Designing a minibinder against a MerR family regulator

The surface we are looking at is a mostly helical patch on a MerR family transcriptional regulator from Enterococcaceae. Exposed tyrosines and small polar side chains lie across it, with lysines and arginines around the edges. Every structure and binding effect here is a computational prediction, with no experimental measurement behind it.

The target sequence: MYRIKKVSELTHISISTLRYYEELNLLTPSRTNTNYREYSEKDIEWINFIKRIKATGMSLKDIQLYSELRNKGDETILERMDMLDKQKSLLKEQMKAIQNDISFIEEKEEIYQKMLER

The starting binder, 72 residues long: QSFISRLLQRLREYDLDDDMSEAVGAILYAAFDDDDEYDDVLREEYLELSRENPEAAQIALEIIAEVLAEEQ

Modelled complex:
């Protein structure tokens, strides 16, 4: 359906990065009759998932495992949910740390504000 | 074994984090992909990726130099 240049435009991922992902076995595009890479809508959705889940901090190694599990079908749904739950927990801990940092800065600002009111 | 495959094997030995490995891997593919019809686009990608991440570009050059030095 889509050639790699169009995929690059739609996903905002460089052609060379998409080729690197193929080397890592994250992508397995089909080939046309003339031996060019061809990506389906499902491949585009998967590429966008990779992009989004990487942004959460999930490692490429874990994304590869998730992909392998997904390819086995519905029997691995619980395992895949466990991987997502683990990532969610990590993000919640990061959010807590950020909230604590904001509170630290607010306390310092309050001290300075009181100094200026004197 | 292709030149790009040798470069990527060497990249795995560098023990880089995922973001740096991806950046270096993309630069190496932009420079030396042996199965691509988009040479002009890849040349532009090489230049842009190298500007965006000079550290990754330097590591890519080191890997290229090391693999070339191993050739007899």
């Amino acid at each position: 359906m889509y050639r790699i240049k169009k995929v690059s435009e739609l996903t905002h991922i460089s052609i060379s990065t998409l080729r690197y992902y193929e080397e890592l076995n994250l992508l397995t595009p089909s080939r046309t009759n003339t031996n060019y890479r061809e990506y389906s809508e499902k491949d585009i959705e998967w590429i966008n998932f990779i992009k989004r889940i990487k942004a959460t901090g999930m490692s490429l190694k874990d994304i590869q495992l998730y992909s392998e599990l997904r390819n086995k079908g519905d029997e691995t749904i619980l395992e895949r949910m466990d991987m997502l739950d683990k990532q969610k927990s990590l993000l919640k801990e990061q959010m807590k740390a950020i909230q604590n940092d904001i509170s630290f800065i607010e306390e310092k600002e309050e001290i300075y504000q009181k100094m200026l009111e004197r | 074994q292709s030149f790009i495959s040798r470069l990527l094997q060497r990249l795995r030995e560098y023990d880089l984090d995922d973001d740096m490995s991806e950046a270096v891997g993309a630069i190496l593919y932009a420079a030396f992909d042996d199965d691509d019809e988009y040479d002009d686009v890849l040349r532009e990608e090489y230049l842009e990726l190298s500007r965006e991440n000079p550290e990754a570009a330097q590591i890519a050059l080191e890997i290229i130099a090391e693999v070339l030095a191993e050739e007899q």

In the starting model, the binder's first helix leans on target Y20 and E23. Its second helix runs from target L60 and K54 across Y21, T17 and S16. An acidic loop then meets target R19, R37 and R3, and the third helix covers target S14, I15 and S16. Residues belong to the binder unless I call them the target's, and each variant is built on, and compared with, the best design so far.

1. We begin with D18P and E22R, a pair predicted to be very harmful. No reliable bound arrangement emerges. In the second helix, D18 had hydrogen bonded to the backbone of target L60, while E22 lay against target T17, Y20 and Y21, hydrogen bonding to that last tyrosine and pairing with target K54. Arginine would put a positive charge beside that lysine. The starting design stays.

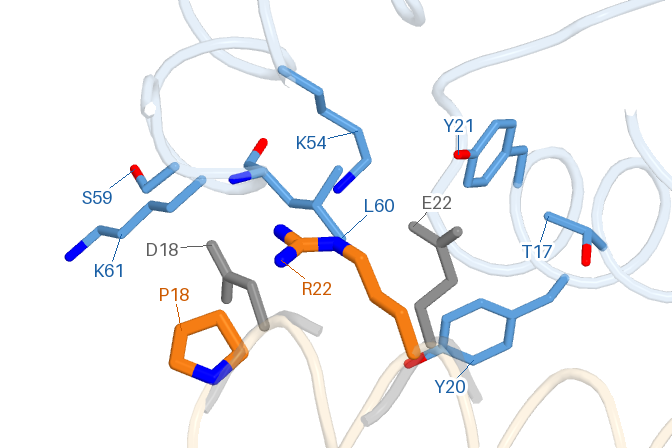
E22R and D18P laid onto the earlier pose near target Y21, K54 and L60, with old side chains gray, new ones orange and target residues blue, as in all close-ups. Dashes in these pictures mark polar contacts in a single prediction; some don't hold up in repeat predictions, and the text doesn't count them.

2. R12I with D18P is expected to reduce affinity. R12, in the first helix, only grazed target E23, and isoleucine finds no lasting partner. Proline cannot supply aspartate's hydrogen bond and just brushes target S59 and L60, which probably explains the cost. The milder setback suggests that E22R added to the damage in variant 1.

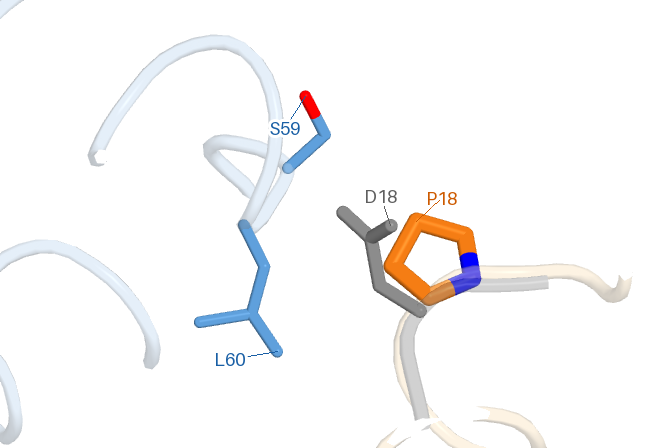
D18P beside target S59 and L60.

3. Together, Y29F, A30G and L42I are predicted to do serious harm. Y29, in the second helix, spanned target S16, R19, Y20 and E23. Phenylalanine keeps only the last two and lacks the hydroxyl that bonded to the glutamate. Glycine may loosen the helix, and I42, in the third helix, trades target S16 for R19. Blame cannot be assigned to one swap.

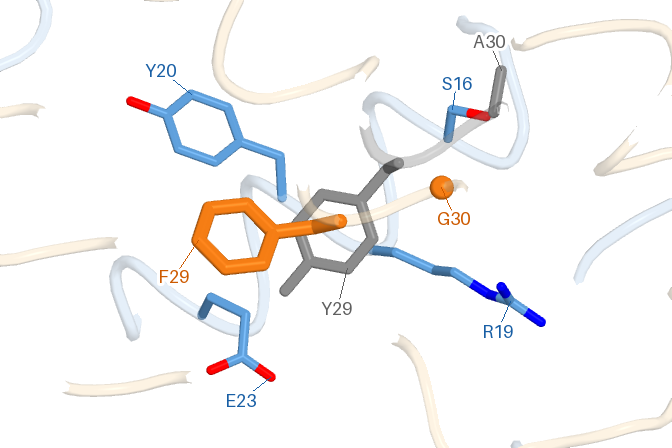
Y29F and A30G with target S16, R19, Y20 and E23.

4. Next come E22V, Y29Q and E45Y, which are expected to reduce affinity sharply. The model cannot place this binder convincingly. Valine cannot reproduce E22's polar bonds, and glutamine replaces Y29's broad ring. Tyrosine removes the third-helix carboxylate that hydrogen bonded to target S16 and to the backbone of target I15 and S16.

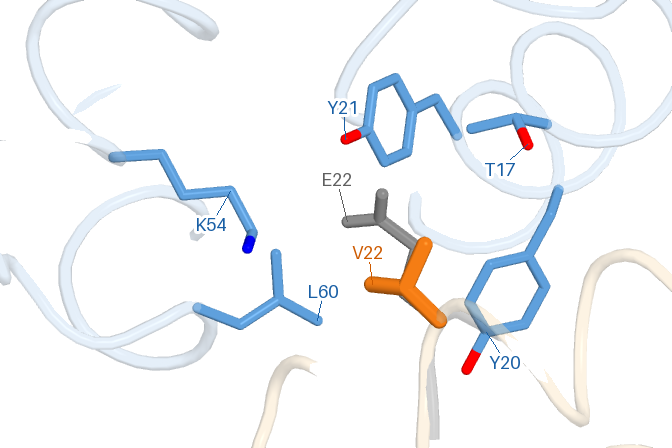
E22V near target T17, Y20, Y21 and K54.

5. For A26E, Y29A and D36E, the predicted effect is strongly harmful. A26 sat snugly against target S16 and T17; the longer glutamate bonds to target T17 and reaches target Y20. A29 retains only that tyrosine, and E36, in the loop, has no stable contact. D18 also loses target L60, hinting that the second helix has shifted.

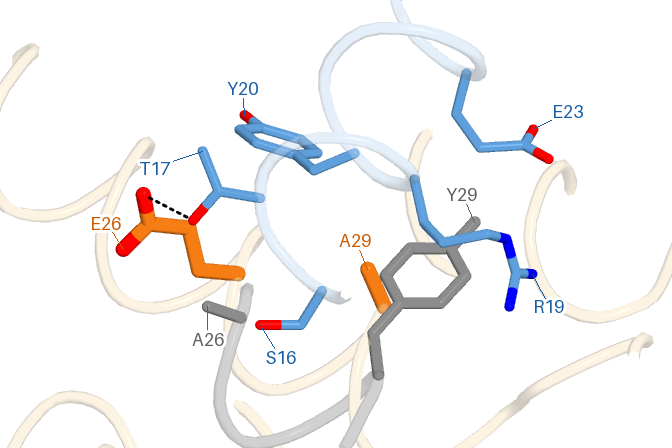
Y29A and A26E facing target S16, T17, R19, Y20 and E23.

6. The swaps E22D, E37L and E45D are expected to weaken binding greatly, leaving no dependable model of the complex. Both aspartates preserve the charge but are one carbon shorter, so reach may matter. However, leucine also removes the loop's salt bridge to target R3, which clouds that inference.

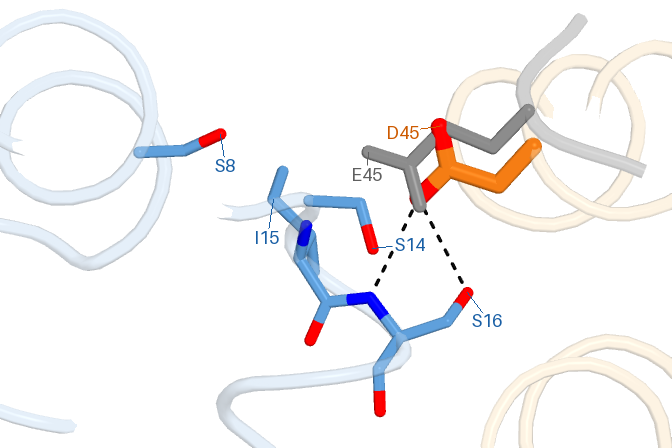
E45D near target S14, I15 and S16.

7. L8I with Y29V is predicted to be helpful. In the first helix, isoleucine covers target Y20 and E23 as leucine did. Valine still rests on target S16, R19 and Y20 but gives up the bond to target E23, and A26 loses its backbone bond to target S16. These contacts do not explain the gain. Both swaps carry forward in the new best design so far.

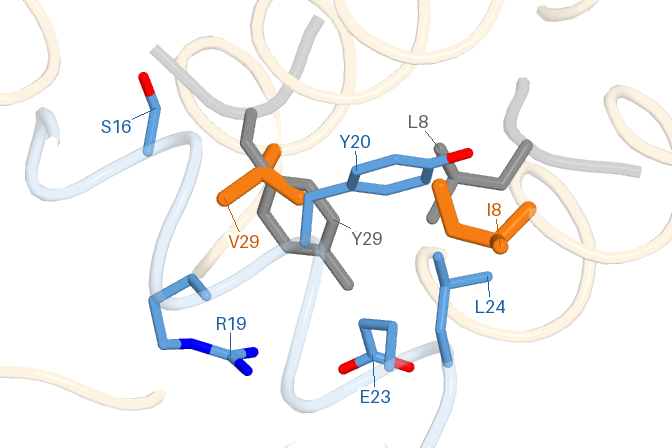
Y29V and L8I against target S16, R19, Y20, E23 and L24.

8. Combining L11P, D33S and L42F is expected to lower affinity. All three positions disengage: L11 had touched target Y20, D33 had paired with target R19, and L42 had covered target I15 and S16. Proline may also distort the first helix. A salt bridge gained between D19 and target K54 apparently cannot compensate.

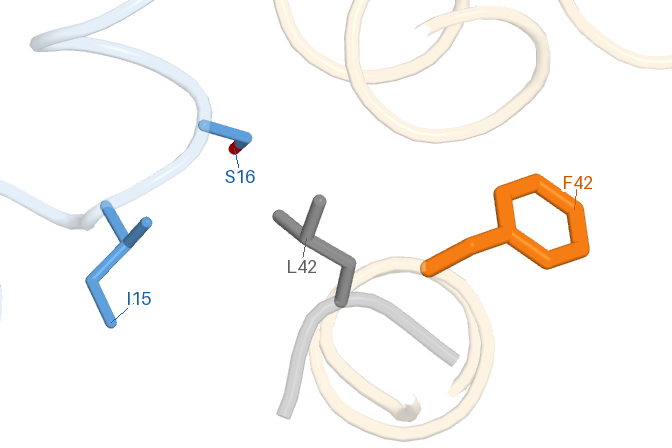
L42F beside target I15 and S16.

9. Q9R and Y38T are predicted to be harmless, with no real gain. Position 9 in the first helix has no lasting target contact either way. In the loop, threonine touches target I15 where tyrosine touched target I4, perhaps an even trade. Neither swap is kept.

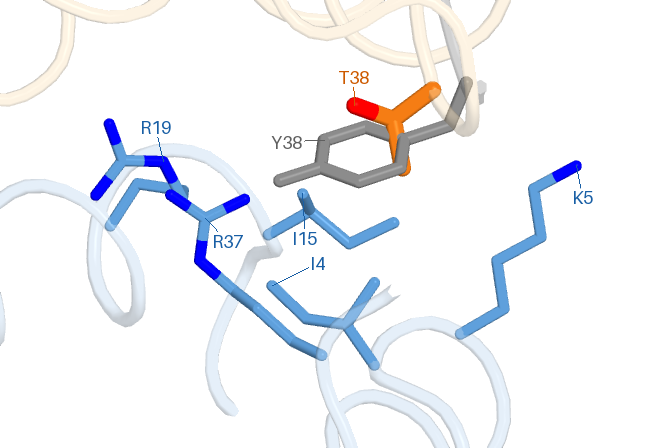
Y38T among target I4, K5, I15, R19 and R37.

10. With I8F and A30M, expected affinity falls steeply. Phenylalanine keeps isoleucine's contacts with target Y20 and E23, and methionine presses on target S16, which alanine only skimmed. Meanwhile V29 loses that serine. Crowding by the larger side chains is plausible, though the contacts alone do not explain so large a drop.

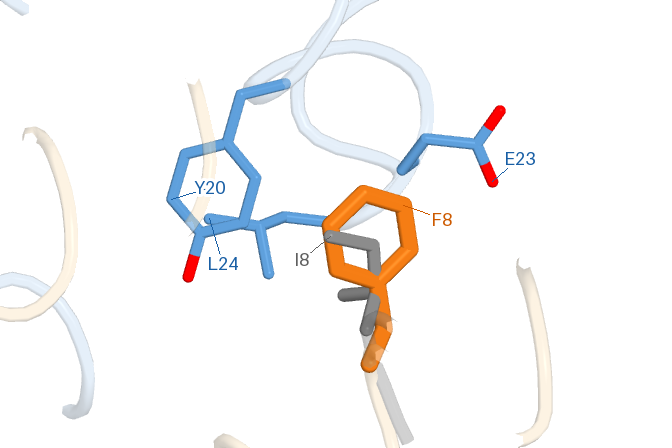
I8F beside target Y20, E23 and L24.

11. Now take E22K and E45K, predicted to be highly harmful. No trustworthy complex is found. Lysine at 22 would face target K54 with a like charge, and lysine at 45 cannot accept the hydrogen bonds that target I15 and S16 offered to glutamate.

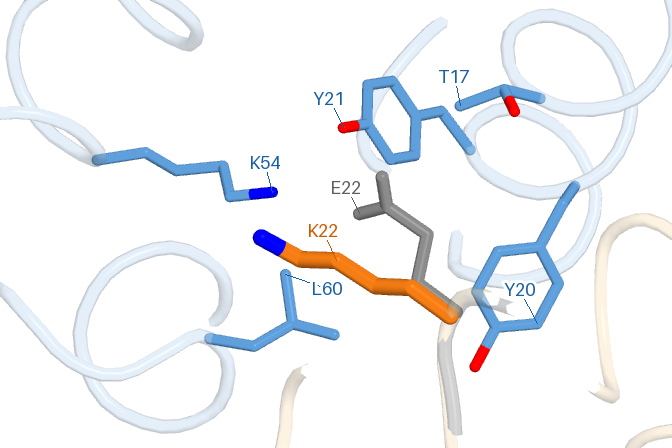
E22K laid onto the earlier pose near target Y21 and K54.

12. D18I, G25M and D36R together are expected to cut affinity severely, and the binder's placement becomes uncertain. Isoleucine's side chain cannot bond to the backbone of target L60. Methionine adds bulk to the second helix where glycine just cleared target Y20. D36 had no stable partner, but arginine makes the loop less acidic beside a basic surface. Any of these could contribute.

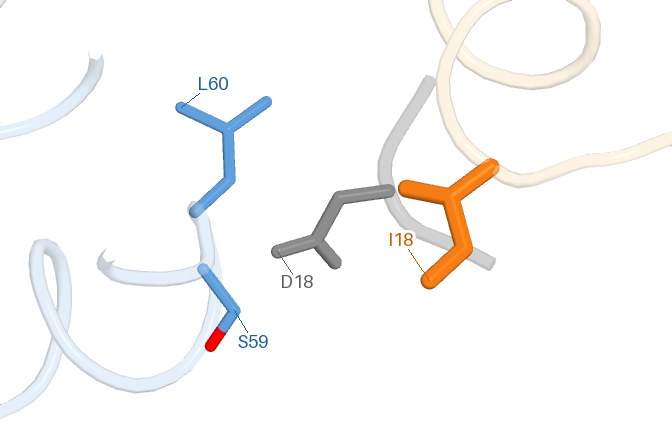
D18I beside target S59 and L60.

13. The prediction for D18E, E37Y and E45Q is very harmful, with no credible bound structure. Glutamate lengthens the side chain that met target L60, and tyrosine cannot form the salt bridge to target R3. Glutamine keeps E45's length but not its charge, which may weaken its bonds to target I15 and S16.

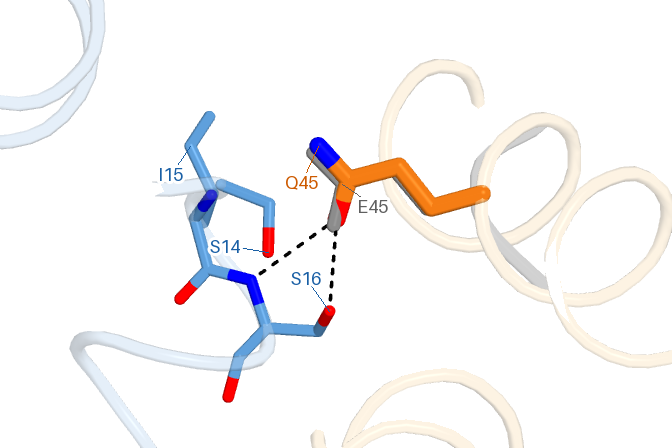
E45Q near target S14, I15 and S16.

14. S5T, I64A and E71N are expected to enhance affinity. Threonine, in the first helix, preserves serine's hydrogen bond to target E23. The other two swaps lie in the fourth helix and make no lasting target contact, before or after. D18 picks up target S59, but the source of the gain is unclear. All three enter the best design so far.

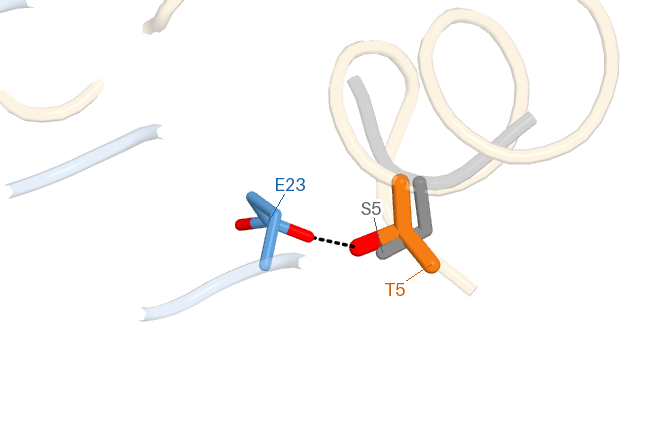
S5T beside target E23.

15. The combination I8N, E22S and E37L is predicted to be deeply harmful, and the model settles on no clear interface. Asparagine puts a polar group where isoleucine covered target Y20. Serine and leucine remove the charges that paired with target K54 and R3, so several supports probably go at once.

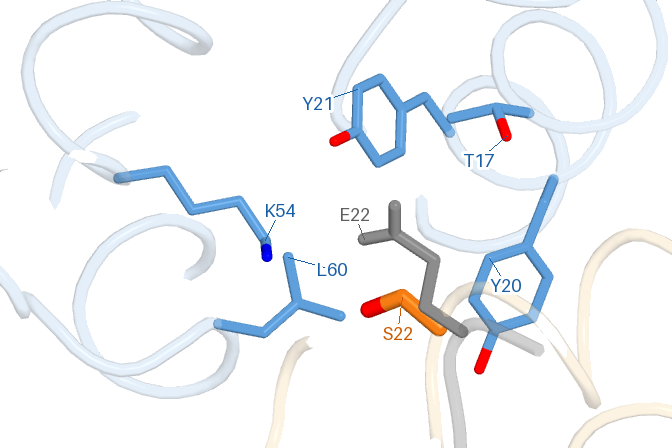
E22S near target T17, Y20, Y21 and K54.

16. L11A, L42I and E45R are expected to bring a large loss of affinity. Alanine no longer reaches target Y20, and position 42 moves from target S16 to I15. Arginine at 45, a hydrogen bond donor where an acceptor stood, holds none of glutamate's contacts with target I15 and S16.

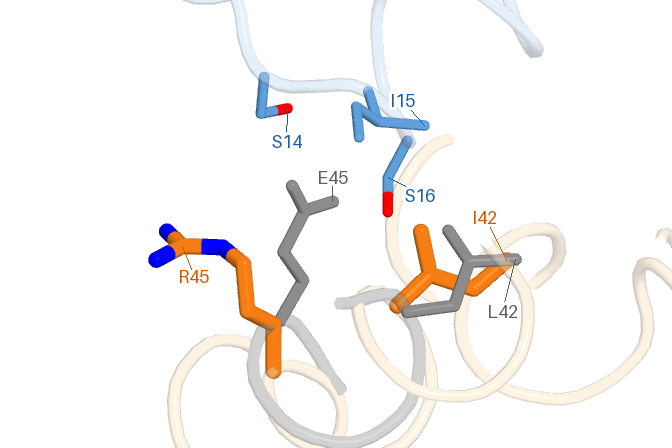
E45R and L42I near target S14, I15 and S16.

17. Pairing R12K with E45R is predicted to be very harmful. R12 now rests on target L24, which lysine only grazes. R45 skims target S14 and S16 without glutamate's hydrogen bonds. With the other swap so conservative, E45R is the likelier cause.

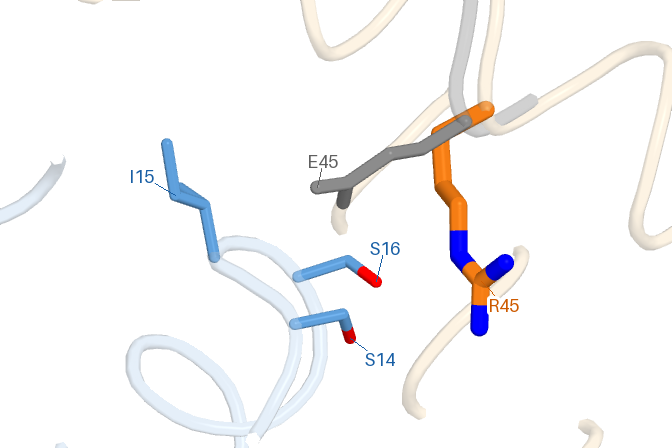
E45R beside target S14, I15 and S16.

18. With D19Y, Y38K and E45G, affinity is expected to drop heavily, and no reliable complex forms in the model. D19, in the second helix, had only brushed target K54. Lysine replaces a ring lying on target I4 and I15, bringing positive charge near target R3 and K5. Glycine deletes E45's hydrogen bonding side chain altogether.

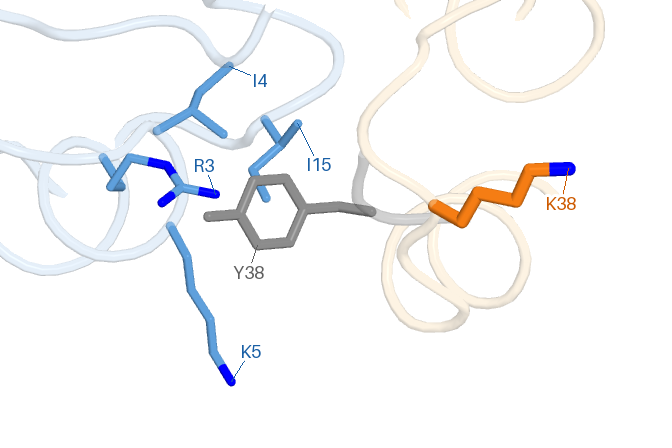
Y38K laid onto the earlier pose near target R3, I4, K5 and I15.

19. R12G with V41D is predicted to be helpful. Glycine gives up the contact with target L24. In the third helix, aspartate keeps valine's contact with target I15 and adds a salt bridge to target K5. That charge pair is a plausible source of the gain, although neither swap is tested alone. Both are kept.

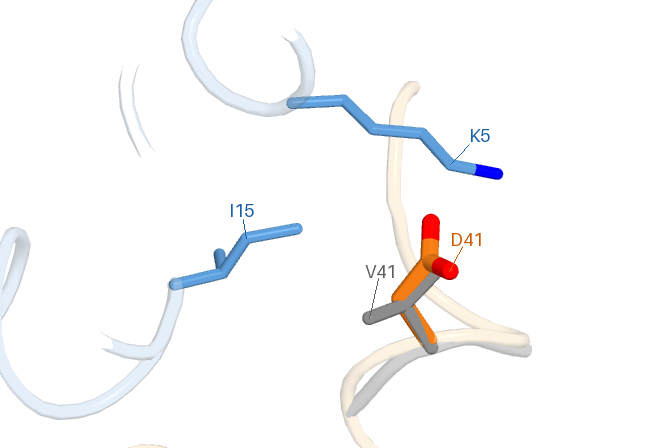
V41D with target K5 and I15.

Variant 19 is the best design overall, carrying S5T, L8I, R12G, Y29V, V41D, I64A and E71N. It is predicted to be a large improvement on the start, with a confidently modelled interface.

Its sequence: QSFITRLIQRLGEYDLDDDMSEAVGAILVAAFDDDDEYDDDLREEYLELSRENPEAAQIALEIAAEVLAENQ

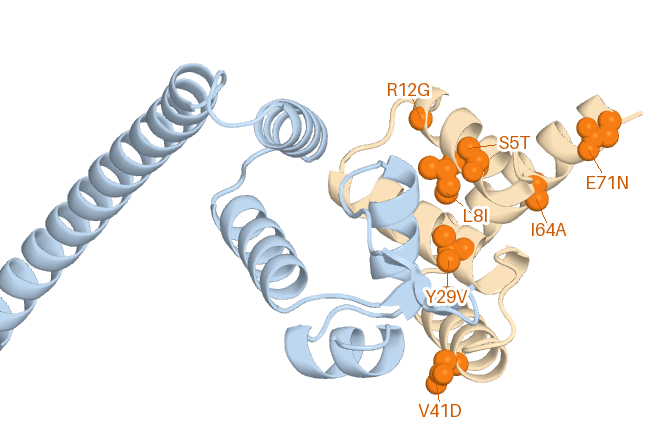
The final complex, with the target pale blue, the binder pale orange and side chains that differ from the start as orange spheres.

So what does this target want? The predictions favor two glutamates: E22, bonding to target Y21 and K54, and E45, bonding to target S16 and the backbone of target I15 and S16. Every variant replacing either fares far worse, though always alongside other swaps. They also favor aspartate at 18 for the backbone of target L60, and acids at 33, 35, 37 and 41 facing target R19, R37, R3 and K5, respectively.

Around target S16 and Y20, the favored side chains are nonpolar and modest in size: I8, L11, A26, V29 and L42. A small hydroxyl at 5 meets target E23. Y38 bonds to target R19 and R37 in the final model, although threonine appears tolerated there. The predictions argue against shortening, neutralizing or reversing the two glutamates, putting proline at 11 or 18, and adding bulk at 8, 25, 26 or 30.